The target is a DUF7793 domain-containing protein, with this sequence: MARTKINEKWVDKNNILWIKVIEGVHIDLPSLIEDASVNLQLTKGKKVLALYDARAFFTITEEARDYVRSGILNKTRIATAVVTNKLGIRIIVNFMNRFKKPKTPLKMFGNEKEALYWLKNQ

The starting binder is a nanobody, numbered sequentially along its chain: QVQLQESGGGLVQSGGSLRLSCAASRNISPFSELGWYRQAPGNQRELVASIIGDILIVYVDSVKGRFTISRDIAENTVYLQMNSLNPEDTAVYYCKGVELPRGKVEEYWGKGTQVTVSS

The predicted pose of the binder on its target:
């Protein structure tokens, strides 16, 4: 188990990388880059399925959000599932991903069960 | 513990070049992040460039195409080649290393080297 300034993270027995956003954090580009380096260390640079638990409250700078959208952090991802309580964002992101497909699959869910099911079929 | 020591800063005219070096006190291959950050007076420390694992190199938009990060594992050194410098690049430049000994994130920072770009 590892903890960065913004996330708790671990690899489970199914070799899925879990990333849980810490409640109340502010995400900027430096914290995101350090966090990404920890992901690569935990997975030994191998391609993995990832589950982001983004249900905590957080804020994020525009610079960091743009970097996430670029997909550069997904170089070692087979697929990414994101769990969020925010229905509107879920609908918009999943709709946009149908038309502008990210280079690695990414989908948002309202609960872990659906996210894990989707990841296992990737 | 790891000690990081920057060198290569100085005064340079706009349009000029500098090469920064950061020497580590031991083997850098275990580092999950090796990077350069900078801080101008009155600002927060910001990312310039980082090497993440052996796979990923990241630059902020303001330095893309002008700056190149590299490393030499045999010399335990990370470099920042800075070309086409402008006055907005004036800052103290810091070297950063990150390790995960026993799964715990540990950050190391150098003391910094001043880069001053005159117009």
């Amino acid at each position: 188990m590892a903890r960065t300034k913004i996330n708790e993270k671990w690899v489970d027995k199914n070799n899925i990388l879990w990333i849980k956003v810490i409640e109340g954090v502010h995400i900027d580009l430096p914290s995101l880059i350090e966090d990404a380096s920890v992901n690569l260390q935990l997975t030994k640079g191998k391609k993995v399925l990832a589950l982001y638990d983004a249900r905590a409250f957080f804020t994020i700078t525009e610079e960091a959000r743009d970097y996430v959208r670029s997909g550069i952090l997904n170089k070692t991802r087979i697929a990414t599932a994101v769990v969020t309580n925010k229905l509107g964002i879920r609908i918009i992101v999943n709709f946009m991903n149908r038309f502008k497909k990210p280079k690695t699959p990414l989908k948002m869910f309202g609960n872990e069960k659906e996210a894990l099911y989707w990841l296992k079929n990737q | 513990q790891v000690q990081l020591q920057e060198s290569g800063g100085g005064l340079v005219q706009s349009g000029g070049s500098l090469r920064l070096s950061c020497a580590a006190s031991r083997n850098i291959s275990p580092f999950s992040e090796l990077g350069w950050y900078r801080q101008a007076p009155g600002n927060q420390r910001e990312l310039v460039a980082s090497i993440i694992g052996d796979i990923l190199i990241v630059y902020v938009d303001s330095v893309k195409g002008r700056f190149t990060i590299s490393r030499d594992i045999a010399e335990n050194t990370v470099y920042l080649q800075m070309n086409s410098l402008n006055p907005e690049d004036t800052a103290v430049y810091y070297c950063k290393g990150v390790e995960l000994p026993r799964g715990k994130v540990e950050e190391y920072w150098g003391k910094g080297t001043q880069v001053t770009v005159s117009s």

All structures and binding outcomes here are computed predictions, not measurements.

## Variant 1: L100H and V105K

Together, the CDR3 replacements L100H and V105K are predicted to impair binding. Binder L100 rests against target V38, Q41 and L42, whereas histidine keeps only Q41. V105 lies at the edge of the interface, and lysine there gains a salt bridge to target E34. The lost hydrophobic packing may outweigh that bridge, though the two effects cannot be separated. The starting design remains the parent.

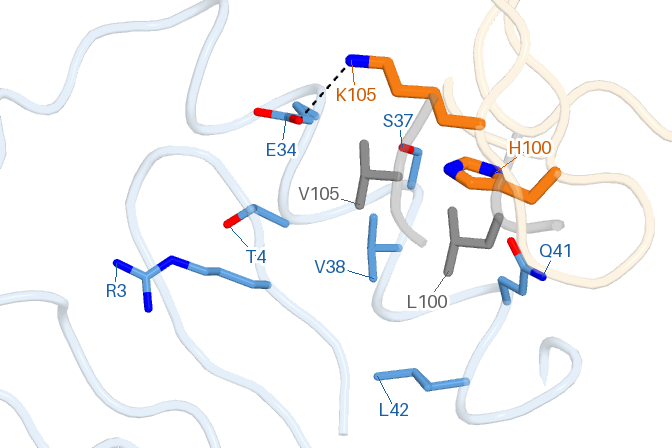
L100H and V105K near target E34, V38, Q41 and L42, with old side chains in gray, new ones in orange and target residues in blue. In every panel, a dashed line is a polar contact in that particular model; the text counts only contacts that most of the models share.

## Variant 2: E33Y

E33Y, in CDR1, is predicted to improve binding. The glutamate sits close to another negative charge, target E34. Tyrosine instead packs against target I33 and E34 and makes a backbone hydrogen bond with S37. Nearby, binder S32 gives up its contacts as F31 engages target S37, L40 and Q41. Trading repulsion for packing probably explains the gain, and this variant becomes the parent.

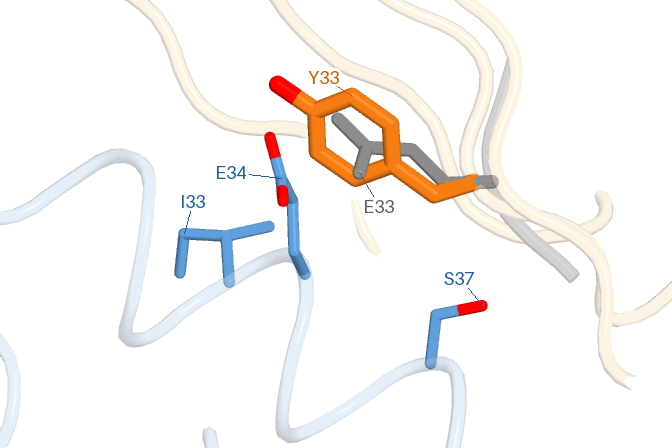
E33Y beside target I33, E34 and S37.

## Variant 3: F31N

With F31N in CDR1, predicted binding is weaker. Phenylalanine spans target L40, Q41, K44 and G45, but the smaller, polar asparagine reaches only L40 and Q41. Binder positions 31 and 33 also lose their backbone hydrogen bonds with target S37, suggesting that the ring helps seat the loop. The parent keeps F31.

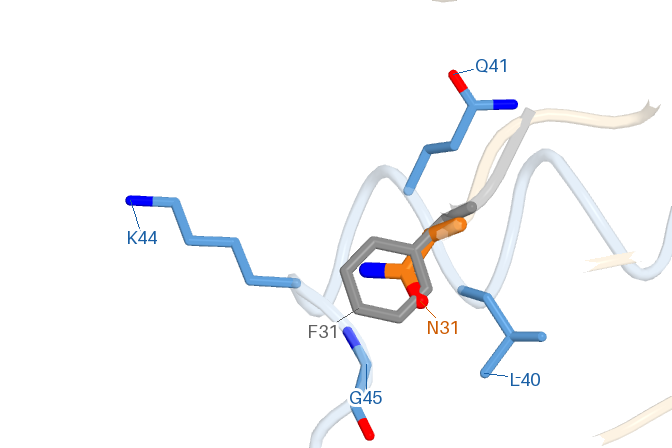
F31N with target L40, Q41, K44 and G45.

## Variant 4: L56H

The CDR2 replacement L56H leaves predicted binding about the same. Leucine touches target I72; histidine preserves that contact, adds L73 and hydrogen-bonds to Y67. The cost of taking a polar ring out of water may cancel these additions. The replacement is not carried forward.

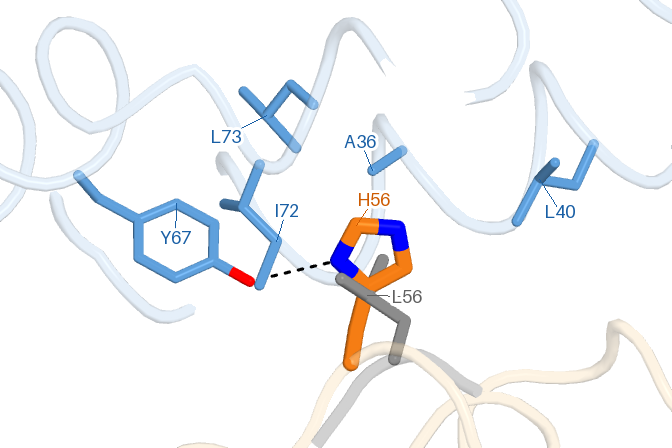
L56H near target Y67, I72 and L73.

## Variant 5: G103W

G103W, in CDR3, makes little difference to predicted binding. Glycine only grazes target M1 and A2, while tryptophan lies against M1 and L42. Packing beside a possibly mobile chain end may be worth little, even with a large ring. The parent is unchanged.

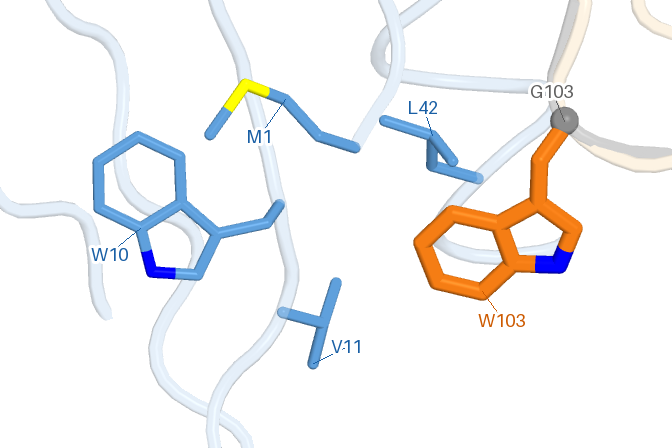
G103W with target M1, W10, V11 and L42.

## Variant 6: E99L

The variant carrying E99L in CDR3 is a far poorer predicted binder. Glutamate makes only glancing contact with target Q41, yet with leucine the nanobody cannot be placed reliably on the target. Direct contacts do not explain so large an effect; the glutamate may support the loop's shape. E99 stays.

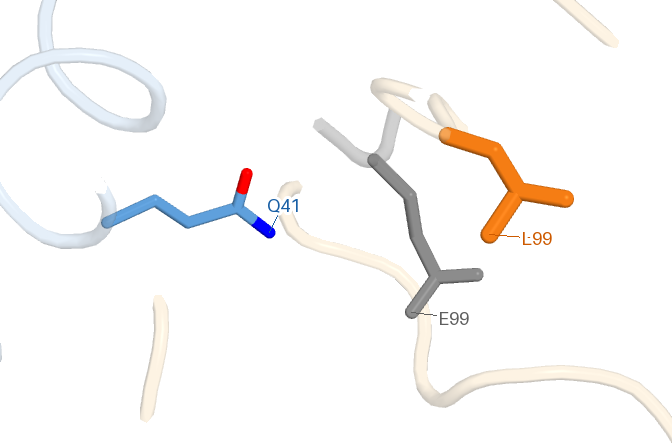
E99L beside target Q41.

## Variant 7: K96Q

Predicted binding is much weaker with K96Q in CDR3. Lysine forms a salt bridge with target E34, despite lying near the positive target K5. The glutamine variant has no dependable modelled pose, so its contacts are unknown. A neutral amide cannot form the bridge, which appears to matter more than any relief from repulsion. The parent retains K96.

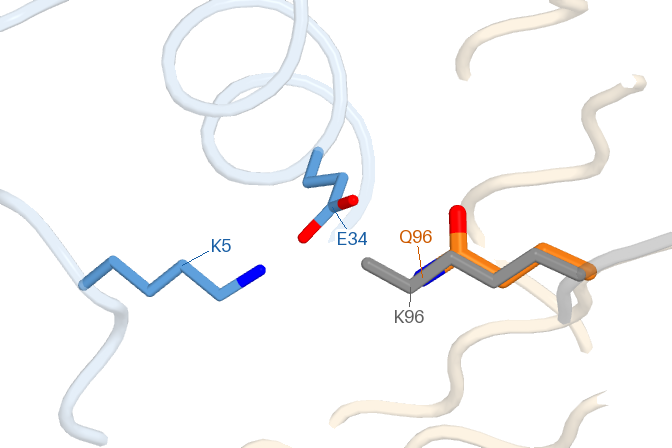
K96Q laid onto the parent's pose, with target K5 and E34.

## Variant 8: L56T and L100F

Pairing L56T in CDR2 with L100F in CDR3 is predicted to impair binding severely. In the parent, L56 meets target I72, while L100 fits against target V38, Q41 and L42 and has a backbone hydrogen bond with Q41. No convincing arrangement emerges for the variant. Threonine may be too short, or phenylalanine too bulky, but neither can be blamed alone. Both leucines stay.

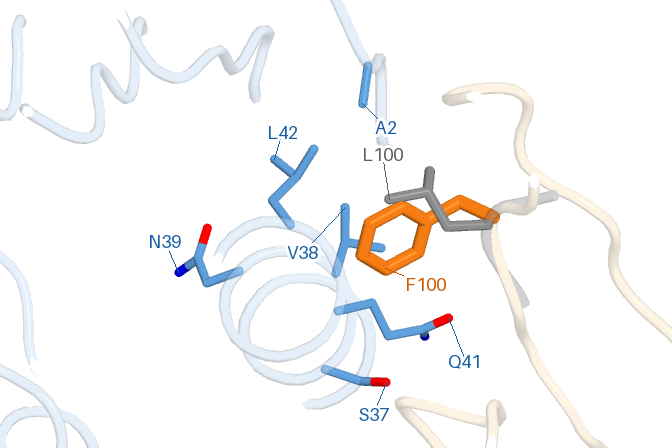
L100F, with the variant overlaid on the parent's pose, near target V38, Q41 and L42.

## Variant 9: V58N and R102G

V58N in CDR2 and R102G in CDR3 give a better predicted binder. Asparagine keeps valine's contacts with target I33 and Y67 but drops L29, and binder I52 loses target A36. Neither residue at binder position 102 touches the target consistently. These contacts do not account for the gain, which could come from either replacement or both. The pair passes into the new parent.

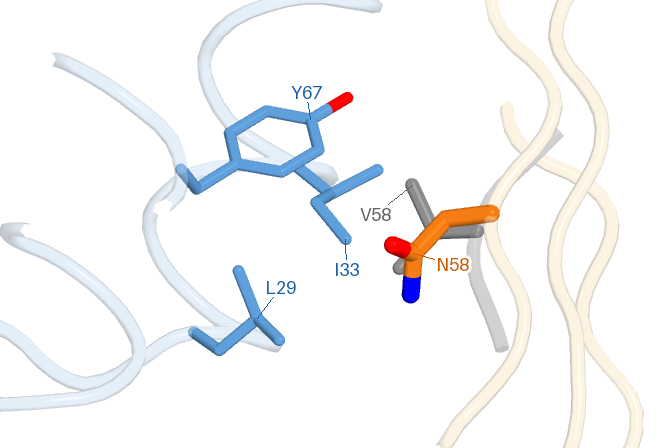
V58N with target L29, I33 and Y67.

## Variant 10: Y33E and E107Q

With Y33E in CDR1 and E107Q in CDR3, predicted binding is far weaker. Glutamate at binder position 33 again faces the negative target E34, and CDR1 returns to contacting the target through S32, as F31 loses target S37, L40 and Q41. Binder Q107 escapes repulsion from target E34 and hydrogen-bonds to it, but forfeits the salt bridge to target K5. Variant 2 suggests that losing tyrosine contributes, while the share of E107Q is unknown. Neither is kept.

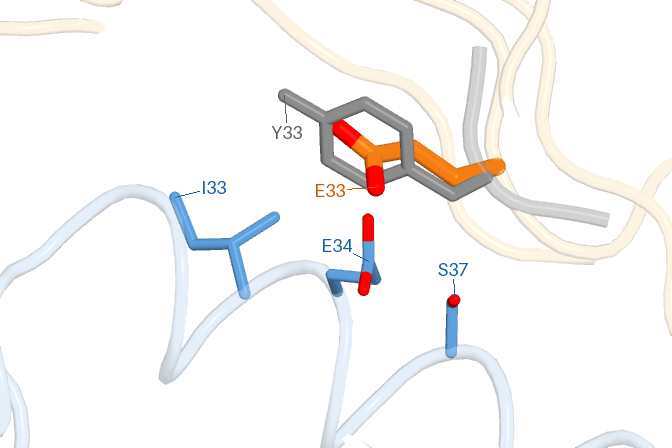
Y33E beside target I33, E34 and S37.

## Variant 11: K96H

K96H, in CDR3, is predicted to impair binding greatly. Histidine, shorter than lysine and mostly neutral, loses the salt bridge to target E34 and makes no lasting contact. Binder Y33 also leaves target E34, and both F31 and Y33 lose their backbone hydrogen bonds with target S37. Extra packing by binder I52 and I55 does not compensate. As with glutamine, the likely problem is the missing positive charge, and the parent stands.

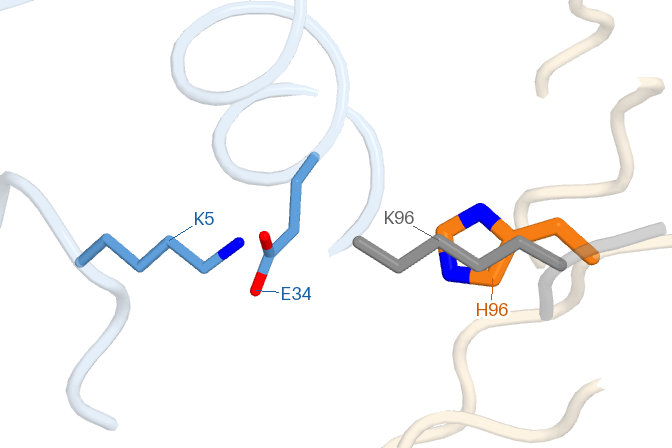
K96H near target K5 and E34.

## Variant 12: S32H and E107Y

Combining S32H in CDR1 with E107Y in CDR3 yields a poorer predicted binder. Histidine packs against target Q41, which serine only brushes. Tyrosine lies along target K5 and hydrogen-bonds to its backbone, replacing glutamate's salt bridge. Binder I52 and V105 also gain contacts, with target A36 and R3 respectively. The charge pair may be worth more than these additions, although histidine could also be responsible. Both replacements are dropped.

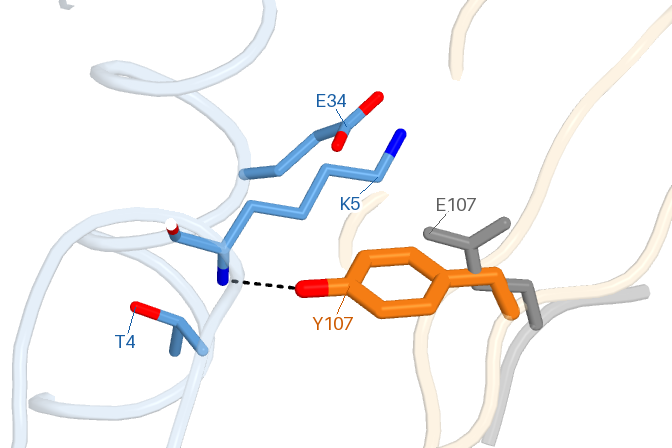
E107Y with target T4, K5 and E34.

## Variant 13: S50T and K96H

S50T in CDR2 and K96H in CDR3 make predicted binding much weaker. Threonine's extra methyl group plausibly explains its firmer contact with target I33. Histidine again loses the bridge to target E34, and CDR1 again loses its backbone hydrogen bonds with target S37. Since K96H alone has a similar effect, it is the probable cause, and S50T fails to rescue it. The parent remains as it is.

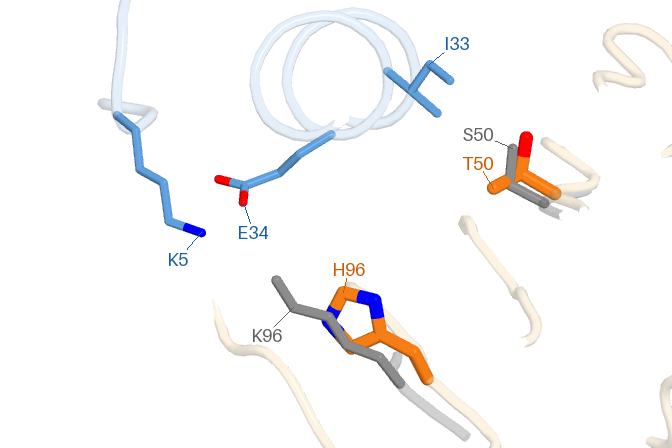
S50T and K96H near target K5, I33 and E34.

## Variant 14: F31N

The CDR1 replacement F31N, now in a parent carrying N58 and G102, is again predicted to impair binding. Asparagine keeps target L40 and Q41 but misses K44 and G45, and the loop's backbone hydrogen bonds with target S37 disappear. The same pattern in two parents strengthens the case that the ring positions CDR1. F31 is retained.

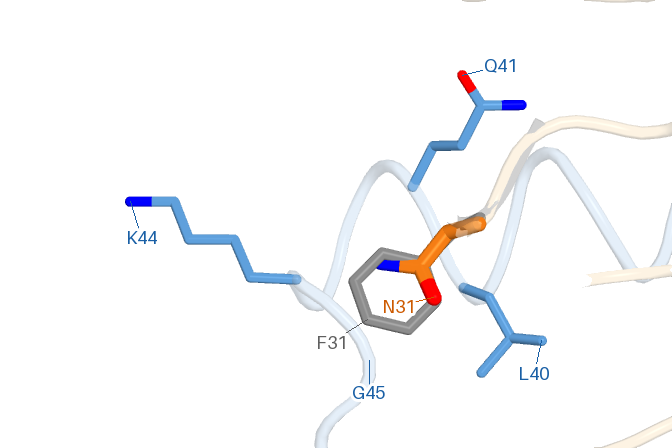
F31N beside target L40, Q41, K44 and G45.

## Variant 15: P101R

Predicted binding is stronger with P101R in CDR3. Neither proline nor arginine makes a persistent contact with the target, so the contacts offer no explanation. Removing proline's backbone constraint might help the neighboring binder L100 settle, but that is conjecture. P101R is carried forward.

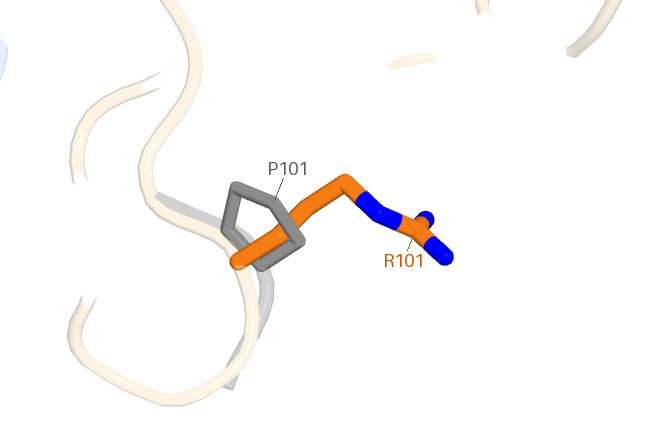
P101R, with no target residue close enough to be drawn.

## What this target wants from a binder

The best design carries E33Y, V58N, P101R and R102G. It is a far better predicted binder than the start, with a confidently modelled interface.

Its sequence is: QVQLQESGGGLVQSGGSLRLSCAASRNISPFSYLGWYRQAPGNQRELVASIIGDILINYVDSVKGRFTISRDIAENTVYLQMNSLNPEDTAVYYCKGVELRGGKVEEYWGKGTQVTVSS

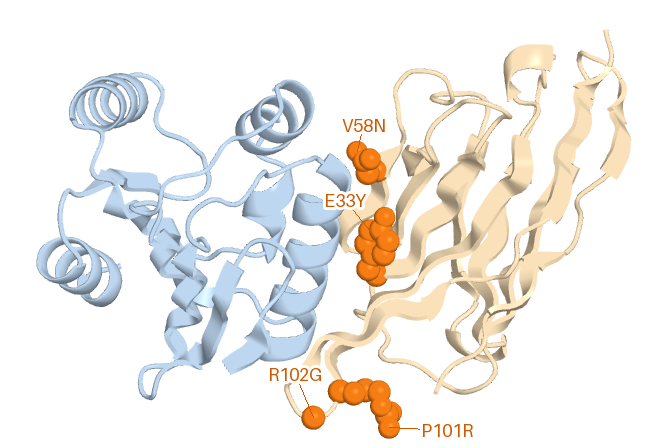
The whole final complex, with the target in pale blue, the binder in pale orange and side chains that differ from the start as orange spheres.

The predictions favor a binder that covers the target's helical surface from I33 to L42 and complements the charge of target E34. That means lysine at binder position 96 for the salt bridge, and tyrosine rather than an acid at 33. Phenylalanine at 31 extends the packing to target K44 and G45 and appears to support the loop's hydrogen bonds with target S37.

Leucine at binder position 100 seems to suit target V38 and L42, as glutamate at 107 suits target K5, though both are changed only in paired replacements. In CDR2, I52, I55 and L56 supply hydrophobic contacts, with histidine tolerated at 56. The predictions also favor binder R101, the N58 and G102 pair, and glutamate over leucine at 99, for reasons the contacts do not reveal.

They argue against giving up the positive charge at binder position 96, placing an acid at 33, or swapping the ring at 31 for a small polar group. Added contacts alone, as at 56 and 103, do not ensure stronger predicted binding.